A single tryptophan sits on a strand in this patch of TsaE, an alphaproteobacterial protein involved in making the tRNA modification threonylcarbamoyladenosine. Beside it lie a loop and a glutamate-rich helical stretch, and our binder is a 64-residue helical miniprotein. Every structure and outcome here is a model's prediction, untested by experiment.

Target: MTLSININLKSEKDTLKFGSNLAKIAKCGDIFALSGDLGTGKTVVARGFIKQVIGNDTNVASPTFNLVNTYESNKGTIWHFDLYRLKNSREIEELGLDEAISEGICIIEWPEKATNEIPKNRLCIFLKESEQTGVRSVQITSHGSWKDRIVKFNKKYGA

Starting binder: PEEEIKKYYKLARQQPSEEGLEYLKAFNKILKEYRKADEAGRAELFKQFQALKAKFEKYVKANQ

Here is the predicted structure of the unmutated complex.
Amino acid sequence: MTLSININLKSEKDTLKFGSNLAKIAKCGDIFALSGDLGTGKTVVARGFIKQVIGNDTNVASPTFNLVNTYESNKGTIWHFDLYRLKNSREIEELGLDEAISEGICIIEWPEKATNEIPKNRLCIFLKESEQTGVRSVQITSHGSWKDRIVKFNKKYGA
Amino acid sequence: PEEEIKKYYKLARQQPSEEGLEYLKAFNKILKEYRKADEAGRAELFKQFQALKAKFEKYVKANQ
């Protein structure tokens, strides 16, 4: 049974904070799968996450053309993937997804480009524009070990 | 020898270009094959690595 939680993010600041709060509970081997259309805030979530771990002065942009950026930290290596331009689903293995999981933490934009290659034990985060202007609706779907973890996350950082 | 291949795989991760991506994939492929290979296969793969390393170093220098 999967667990789904719905959250509204009312600003870019809220979206950055959501990413920051995910980083506070993250550990080596974690996979954060960020889905949603262009402009829904996937990269903003990734930025908040990475800045929390690495530092606020870190410049974080989506690796749209080179598919992956890495950031070294005392929590391990953070792998930021943007799969939008992925040639085929197997290319994520060629980039080193297995190394990424063993060395640290994966943040994956456009995970649907490689659904069968990404391990099922992941946190699925779907961002969607709300009917209210400027508001983002977030659906979080937990798999595997994430079921208990997302309950704790929501208690601590939820509304 | 394995550690040197891994070193260049990590260096290629830091290249923000489509050409850098191809080096990343090539180094990772050699690393995975090296880990599986027997002694003779490893010698051949390390030779391939040295050729790739030389190309990569020229690429990095040209883009400084």

Each design makes substitutions in the binder and is compared with the parent sequence, the best one so far.

True or false: Y9F would boost affinity for the target?

Prediction: False; affinity stays about level. In the binder's first helix, Tyr9 hydrogen-bonds to the target's Leu95 backbone and rests against Glu99. Phenylalanine loses that bond but adds contact with Trp79, perhaps an even trade. Tyrosine stays.

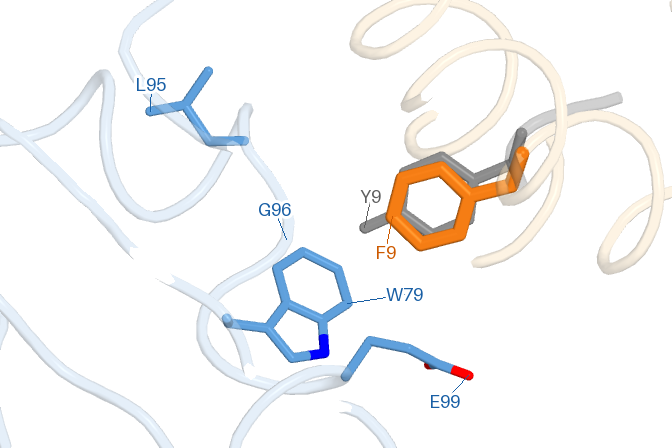
Y9F near the target's Trp79, Leu95 and Glu99, with the old side chain gray, the new one orange and target residues blue. Only one of the repeated predictions is pictured each time, with dashes for its possible hydrogen bonds; some don't hold up in repeat predictions, and the text doesn't count them.

In short, what is the expected effect of R13D on binding?

Prediction: Much weaker binding. Arg13, also in the first helix, lies against the target's Thr70 and Trp79 and forms a salt bridge with Glu103. With aspartate, no reliable complex emerges, plausibly because a short, negative side chain covers little surface and repels Glu103.

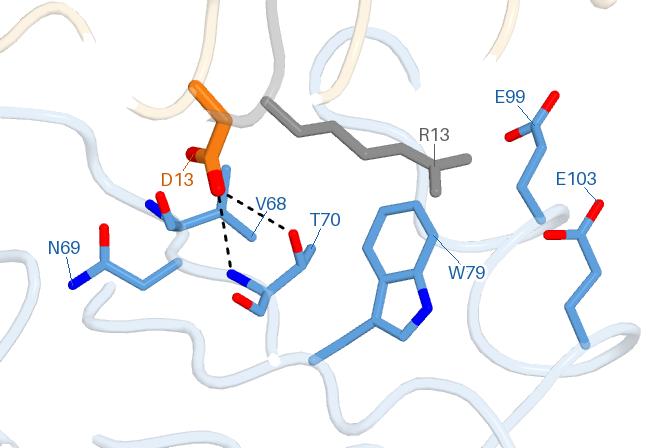
R13D with the target's Thr70, Trp79 and Glu103.

How does Y9L/S17G/Q50E change binding?

Prediction: It erodes binding severely. The binder finds no dependable placement. Its Ser17 only grazed the target's Asn66, and Gln50, in the third helix, had no steady contact. That makes losing the Tyr9 ring a suspect, though glycine could also loosen the binder's loop.

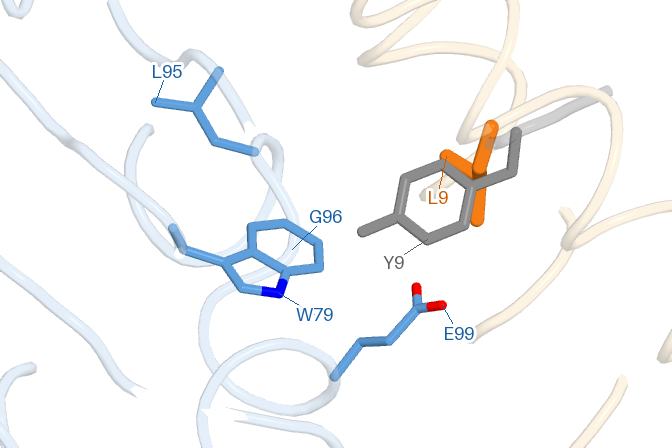
Y9L with the target's Trp79, Leu95 and Glu99.

What is the expected affinity change for S17T?

Prediction: None to speak of. Like serine, threonine at this loop position merely brushes the target's Asn66, so its extra methyl group seems to add little. The parent sequence stands.

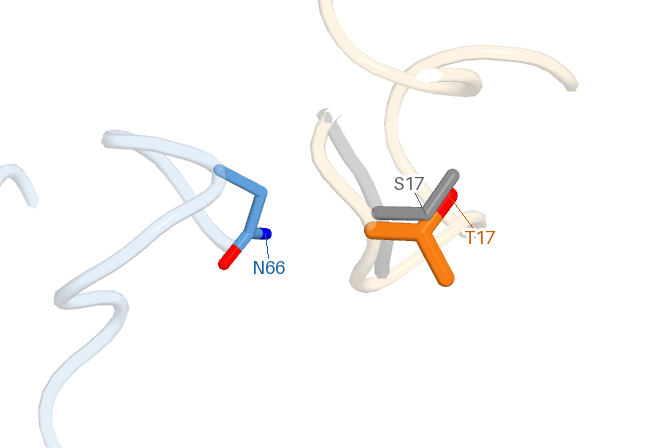
S17T beside the target's Asn66.

True or false: relative to the parent sequence, L21R would favor binding?

Prediction: True. In the second helix, Leu21 nestles against the target's Leu67 and Leu95. Arginine keeps both contacts, adds Asn66, hydrogen-bonds to the Phe65 backbone and pairs with Glu91. Its hydrocarbon stem apparently does leucine's job while its charged tip reaches new partners. This becomes the parent sequence.

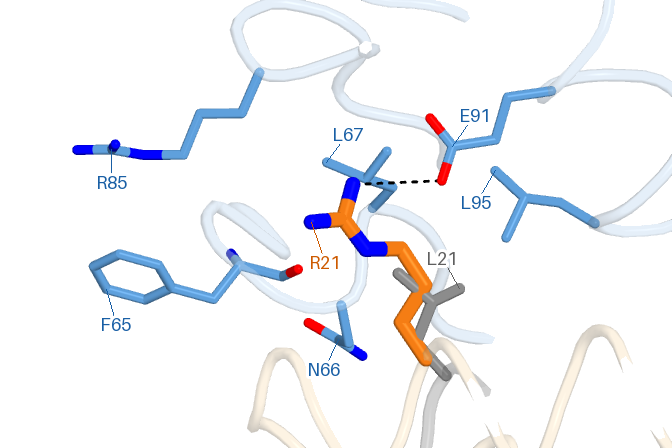
L21R among the target's Phe65, Asn66, Leu67, Glu91 and Leu95.

True or false: R13M/E18K/L24I would raise affinity?

Prediction: True, and by a lot. Met13 gives up the salt bridge to the target's Glu103 but keeps Thr70 and Trp79, adds Val68 and makes a backbone hydrogen bond to Asn66. In the second helix, Lys18 settles against the target's Phe65 and Ile24 against Val68 and Leu95, where their predecessors hardly touched.

The binder's Lys10 now pairs with Glu72 and Glu103, and Arg21 reaches the Arg85 backbone while leaving Leu95. Better hydrophobic fit may explain the gain, but no single substitution can claim it. All three carry forward.

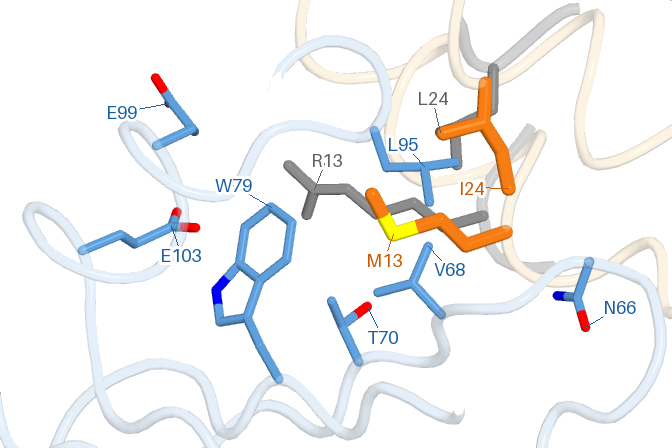
R13M and L24I with the target's Val68, Thr70, Trp79 and Leu95.

Briefly, what should Q15M/R21Q/N28L do to binding?

Prediction: Diminish it greatly. Gln21 keeps the bond to the target's Phe65 backbone but loses Arg85, Glu91, Asn66 and Leu67. Met15, in the loop, gains a backbone bond to Asn66, and Leu28 trades a bond to the Glu94 backbone for contact with Leu95, Gly96 and Glu99. Losing arginine's reach and charge is the likeliest cost.

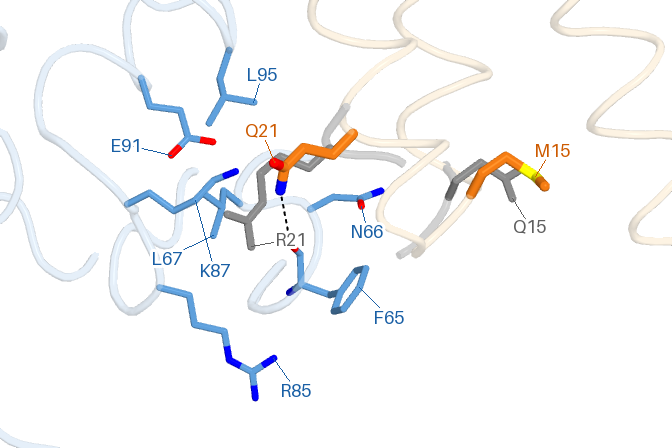
R21Q and Q15M with the target's Phe65, Asn66, Arg85 and Glu91.

How does S17M/K18F alter binding?

Prediction: It weakens binding sharply. Met17 skims the target's Phe65 and Asn66 just as serine did, and Phe18 leans on Phe65 as lysine did. The contacts don't explain the drop.

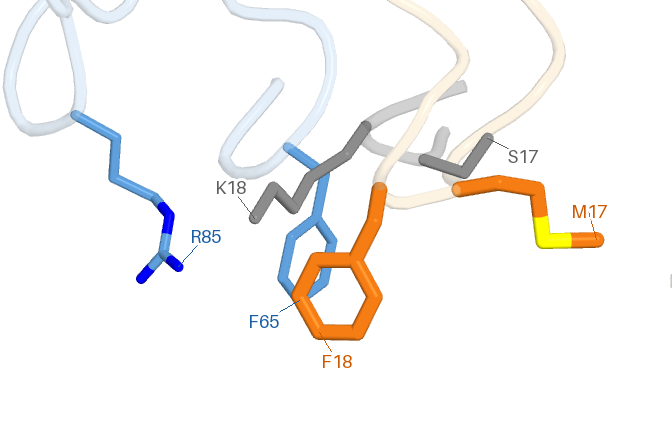
S17M and K18F near the target's Phe65 and Arg85.

What affinity change is expected for K10R/K32E?

Prediction: A large decrease. Arg10 preserves lysine's salt bridges to the target's Glu72 and Glu103, while position 32 goes from grazing Asp98 to grazing Glu93. The contacts reveal little, though swapping a positive charge for a negative one near this acidic surface could hurt.

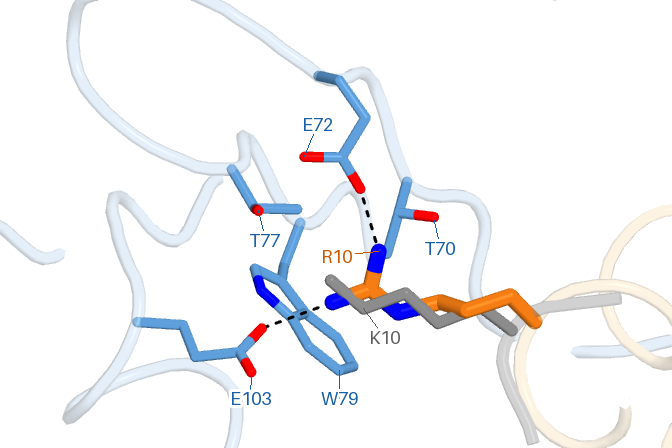
K10R with the target's Glu72, Trp79 and Glu103.

True or false: P16D/N28Y would bind better than the parent sequence?

Prediction: True. Pro16, in the binder's loop, scarcely meets the target. Aspartate fits along Pro63 through Asn66 and hydrogen-bonds to the backbone of Thr64, Phe65 and Asn66; a small carboxylate is well suited to backbone NH groups. Tyr28 exchanges asparagine's bond to the Glu94 backbone for packing against Gly96 and Glu99, and Lys18 lets go of Phe65. Either substitution could drive the gain, and both join the parent sequence.

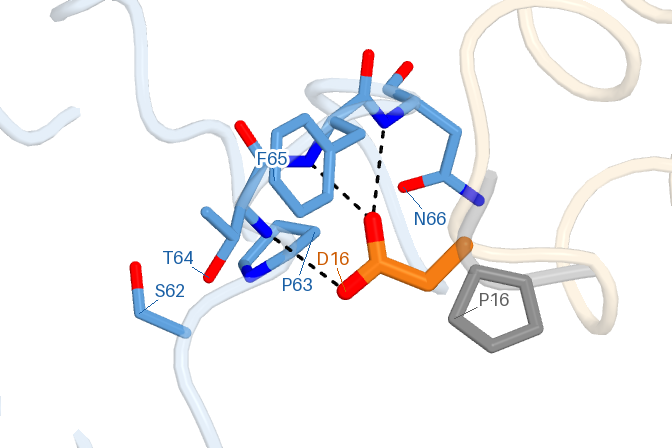
P16D along the target's loop from Ser62 to Asn66.

True or false: K10R/Q15V/K25I would boost affinity?

Prediction: False; affinity goes down. Arg10 keeps its salt bridges but loses lysine's contact with the target's Trp79. Val15 retains the backbone bond to Asn66. Ile25, in the second helix, still touches Glu91, Glu94 and Leu95 but cannot form lysine's salt bridges. This design alone can't assign the blame.

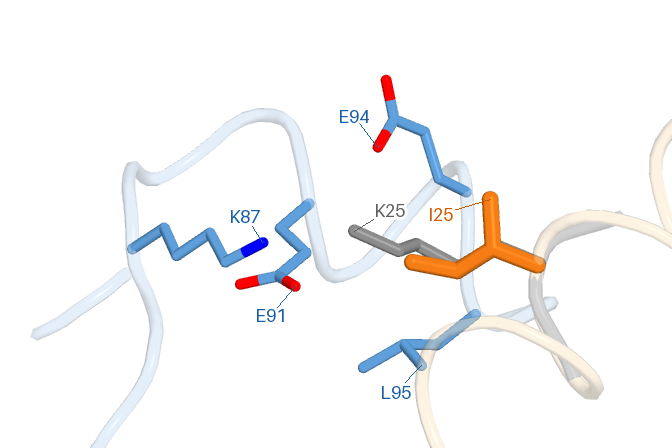
K25I with the target's Lys87, Glu91, Glu94 and Leu95.

What is the expected effect of Y9F/Q15R/I24F?

Prediction: Far poorer binding. No convincing complex forms. Tyr9 and Gln15 had hydrogen-bonded to the target's Leu95 and Asn66, and Ile24 had fitted against Asn66, Val68 and Leu95. Since Y9F was tolerated earlier, crowding by Phe24 is one plausible cause, though Arg15 may contribute.

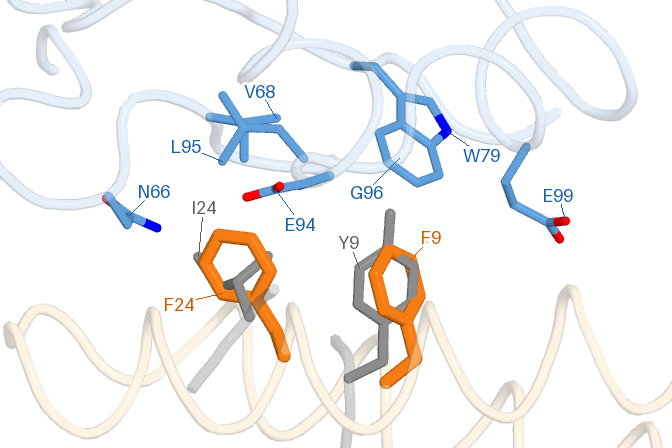
I24F and Y9F with the target's Val68, Trp79 and Leu95.

How does M13R/D16E change binding?

Prediction: It erodes binding badly. Arg13 still meets the target's Thr70 and Trp79 but loses methionine's contacts with Asn66, Val68 and Asn69. Glu16 forfeits aspartate's backbone hydrogen bonds, suggesting that one extra methylene spoils the fit. Both losses could matter.

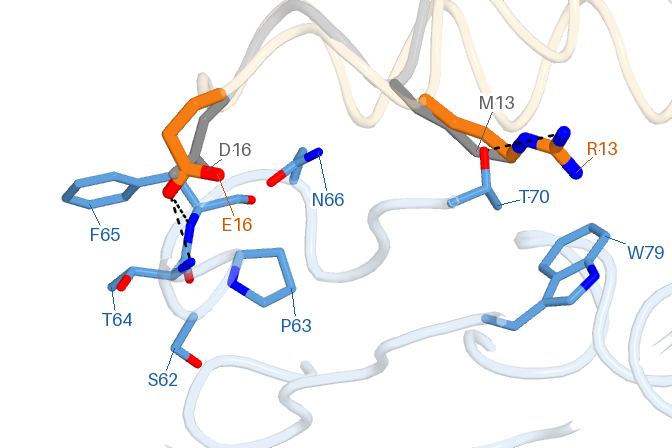
M13R and D16E with the target's Ser62 to Asn66, Thr70 and Trp79.

What is the expected affinity change for E22D?

Prediction: Essentially none. The binder's Glu22, in the second helix, sits near the like-charged Glu91 of the target. The shorter aspartate makes no steady contact, so any repulsion relieved was probably minor. Glutamate stays.

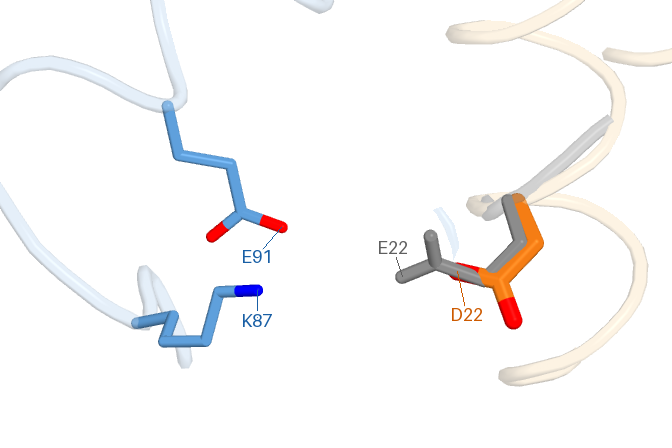
E22D near the target's Lys87 and Glu91.

True or false: relative to the parent sequence, R21Q alone would favor binding?

Prediction: False; it strongly disfavors binding. Arg21 ties together the target's Phe65, Asn66, Leu67, Arg85 and Glu91. With neutral, shorter glutamine, the binder docks differently, and Gln21 hydrogen-bonds to the target's Gly29 backbone and Asn121. Arginine appears to anchor this arrangement.

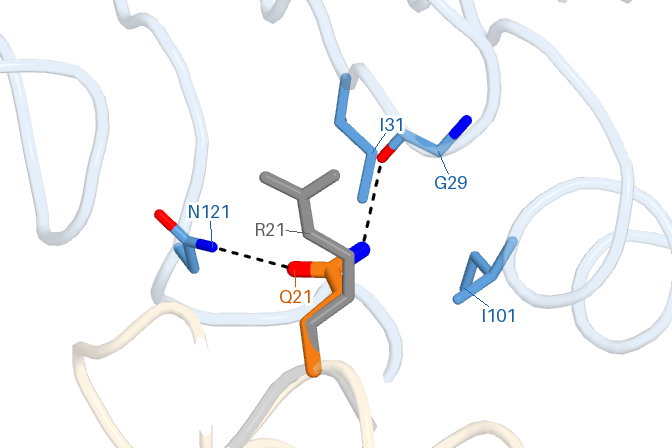
R21Q near the target's Gly29 and Asn121, with the old binder laid onto the new pose.

True or false: K25I alone would increase affinity?

Prediction: False; affinity holds about level. Isoleucine keeps the packing against the target's Glu91, Glu94 and Leu95. It sheds the salt bridges but also a like-charge encounter with Lys87, and these may cancel. The earlier K10R/Q15V/K25I loss therefore probably involves the other substitutions. Lys25 stays.

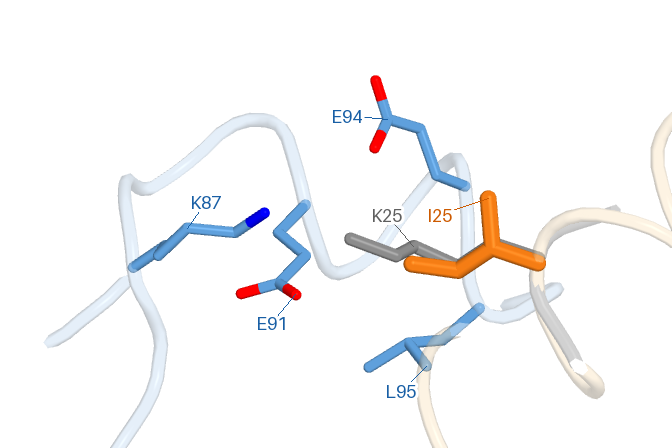
K25I beside the target's Lys87, Glu91, Glu94 and Leu95.

Briefly, what should K6R/Y9W do to binding?

Prediction: Diminish it. In the first helix, Arg6 keeps lysine's salt bridges to the target's Glu99 and Glu103 and packs against both. Trp9 keeps tyrosine's contacts and adds Gly96 and Glu99. Yet the binder's Met13 loses Asn69 and Ile24 loses Val68, hinting that the added bulk nudges neighbors out of place.

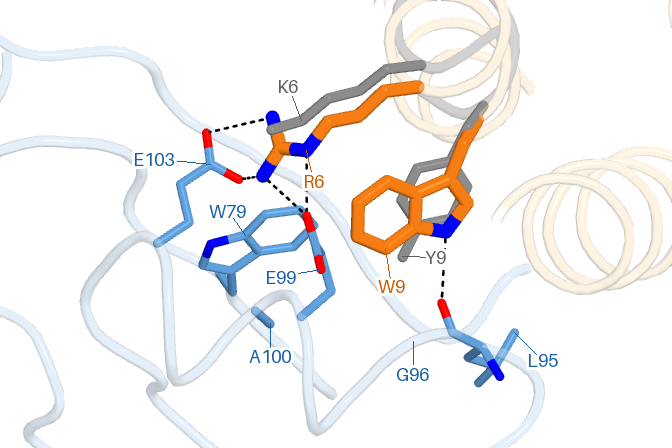
Y9W and K6R with the target's Trp79, Gly96, Glu99 and Glu103.

How does Y9R affect binding?

Prediction: It weakens binding greatly. Arginine gains a salt bridge to the target's Glu99 but abandons Trp79 and the Leu95 backbone. The binder's Lys6 loses its bridges to Glu99 and Glu103, and Lys10 its bridge to Glu103. An aromatic ring seems more useful here than another charge crowding those lysines.

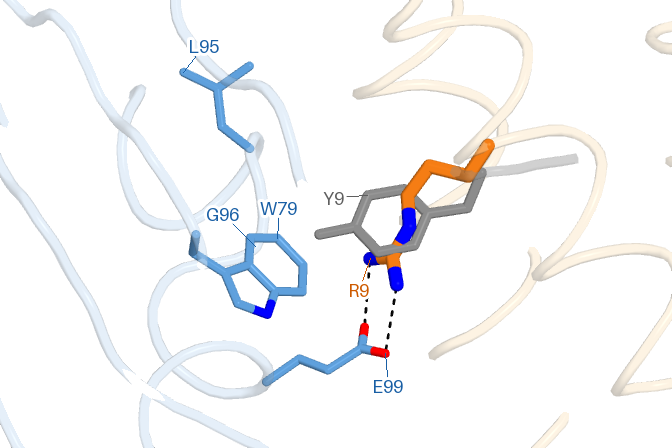
Y9R with the target's Trp79, Leu95 and Glu99.

What affinity change is expected for Y9I/R21Q?

Prediction: A steep decrease. The ring against the target's Trp79 and the arginine paired with Glu91 both go, and no trustworthy placement remains. R21Q was very costly by itself, so isoleucine's share is unclear.

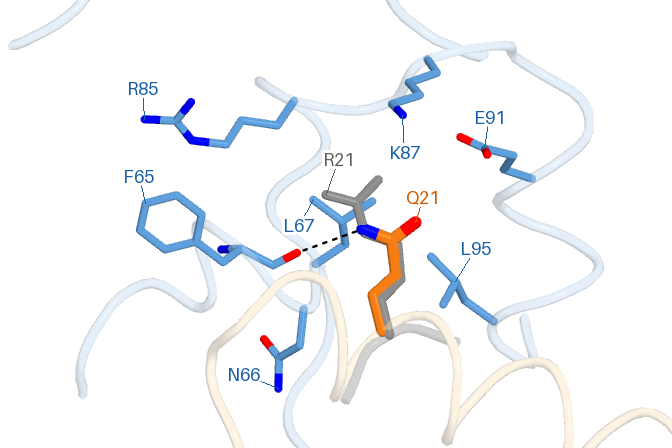
R21Q with the target's Phe65, Arg85 and Glu91.

The best design overall carries R13M/P16D/E18K/L21R/L24I/N28Y. It has a confidently modelled interface and is predicted to bind far better than the starting binder.

Final binder: PEEEIKKYYKLAMQQDSKEGREYIKAFYKILKEYRKADEAGRAELFKQFQALKAKFEKYVKANQ

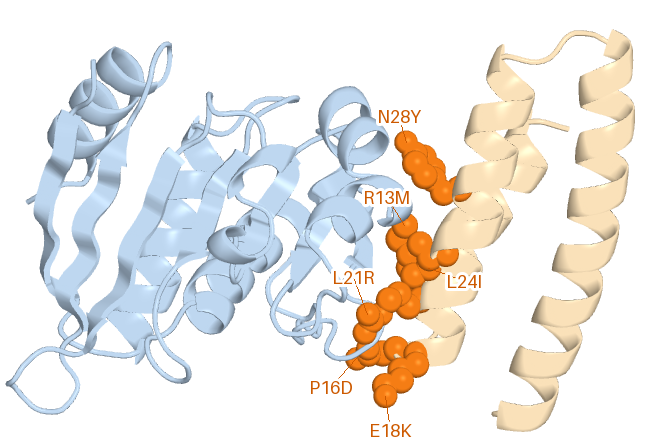
The final complex, with the target pale blue, the binder pale orange and side chains that differ from the start as orange spheres.

For this target, the predictions favor a hydrophobic center ringed by polar anchors. The clearest preferences are arginine at binder position 21, linking the target's loop backbone to Glu91, and an aromatic ring at 9 against Trp79, either tyrosine or, in the starting binder, phenylalanine. Met13 and Ile24 cover the target's Val68, Trp79 and Leu95, Asp16 grips the backbone from Thr64 to Asn66, and Tyr28 rests on Gly96 and Glu99, although each arrived alongside other substitutions. Lys6, Lys10 and Arg35 complement the target's glutamates.

The predictions argue against aspartate at 13, glutamine at 21 and arginine at 9. Less certainly, they discourage larger side chains at 9, 10, 16 and 24. The binder has more latitude at its margins, where Thr17, Asp22 and Ile25 each leave predicted affinity about unchanged.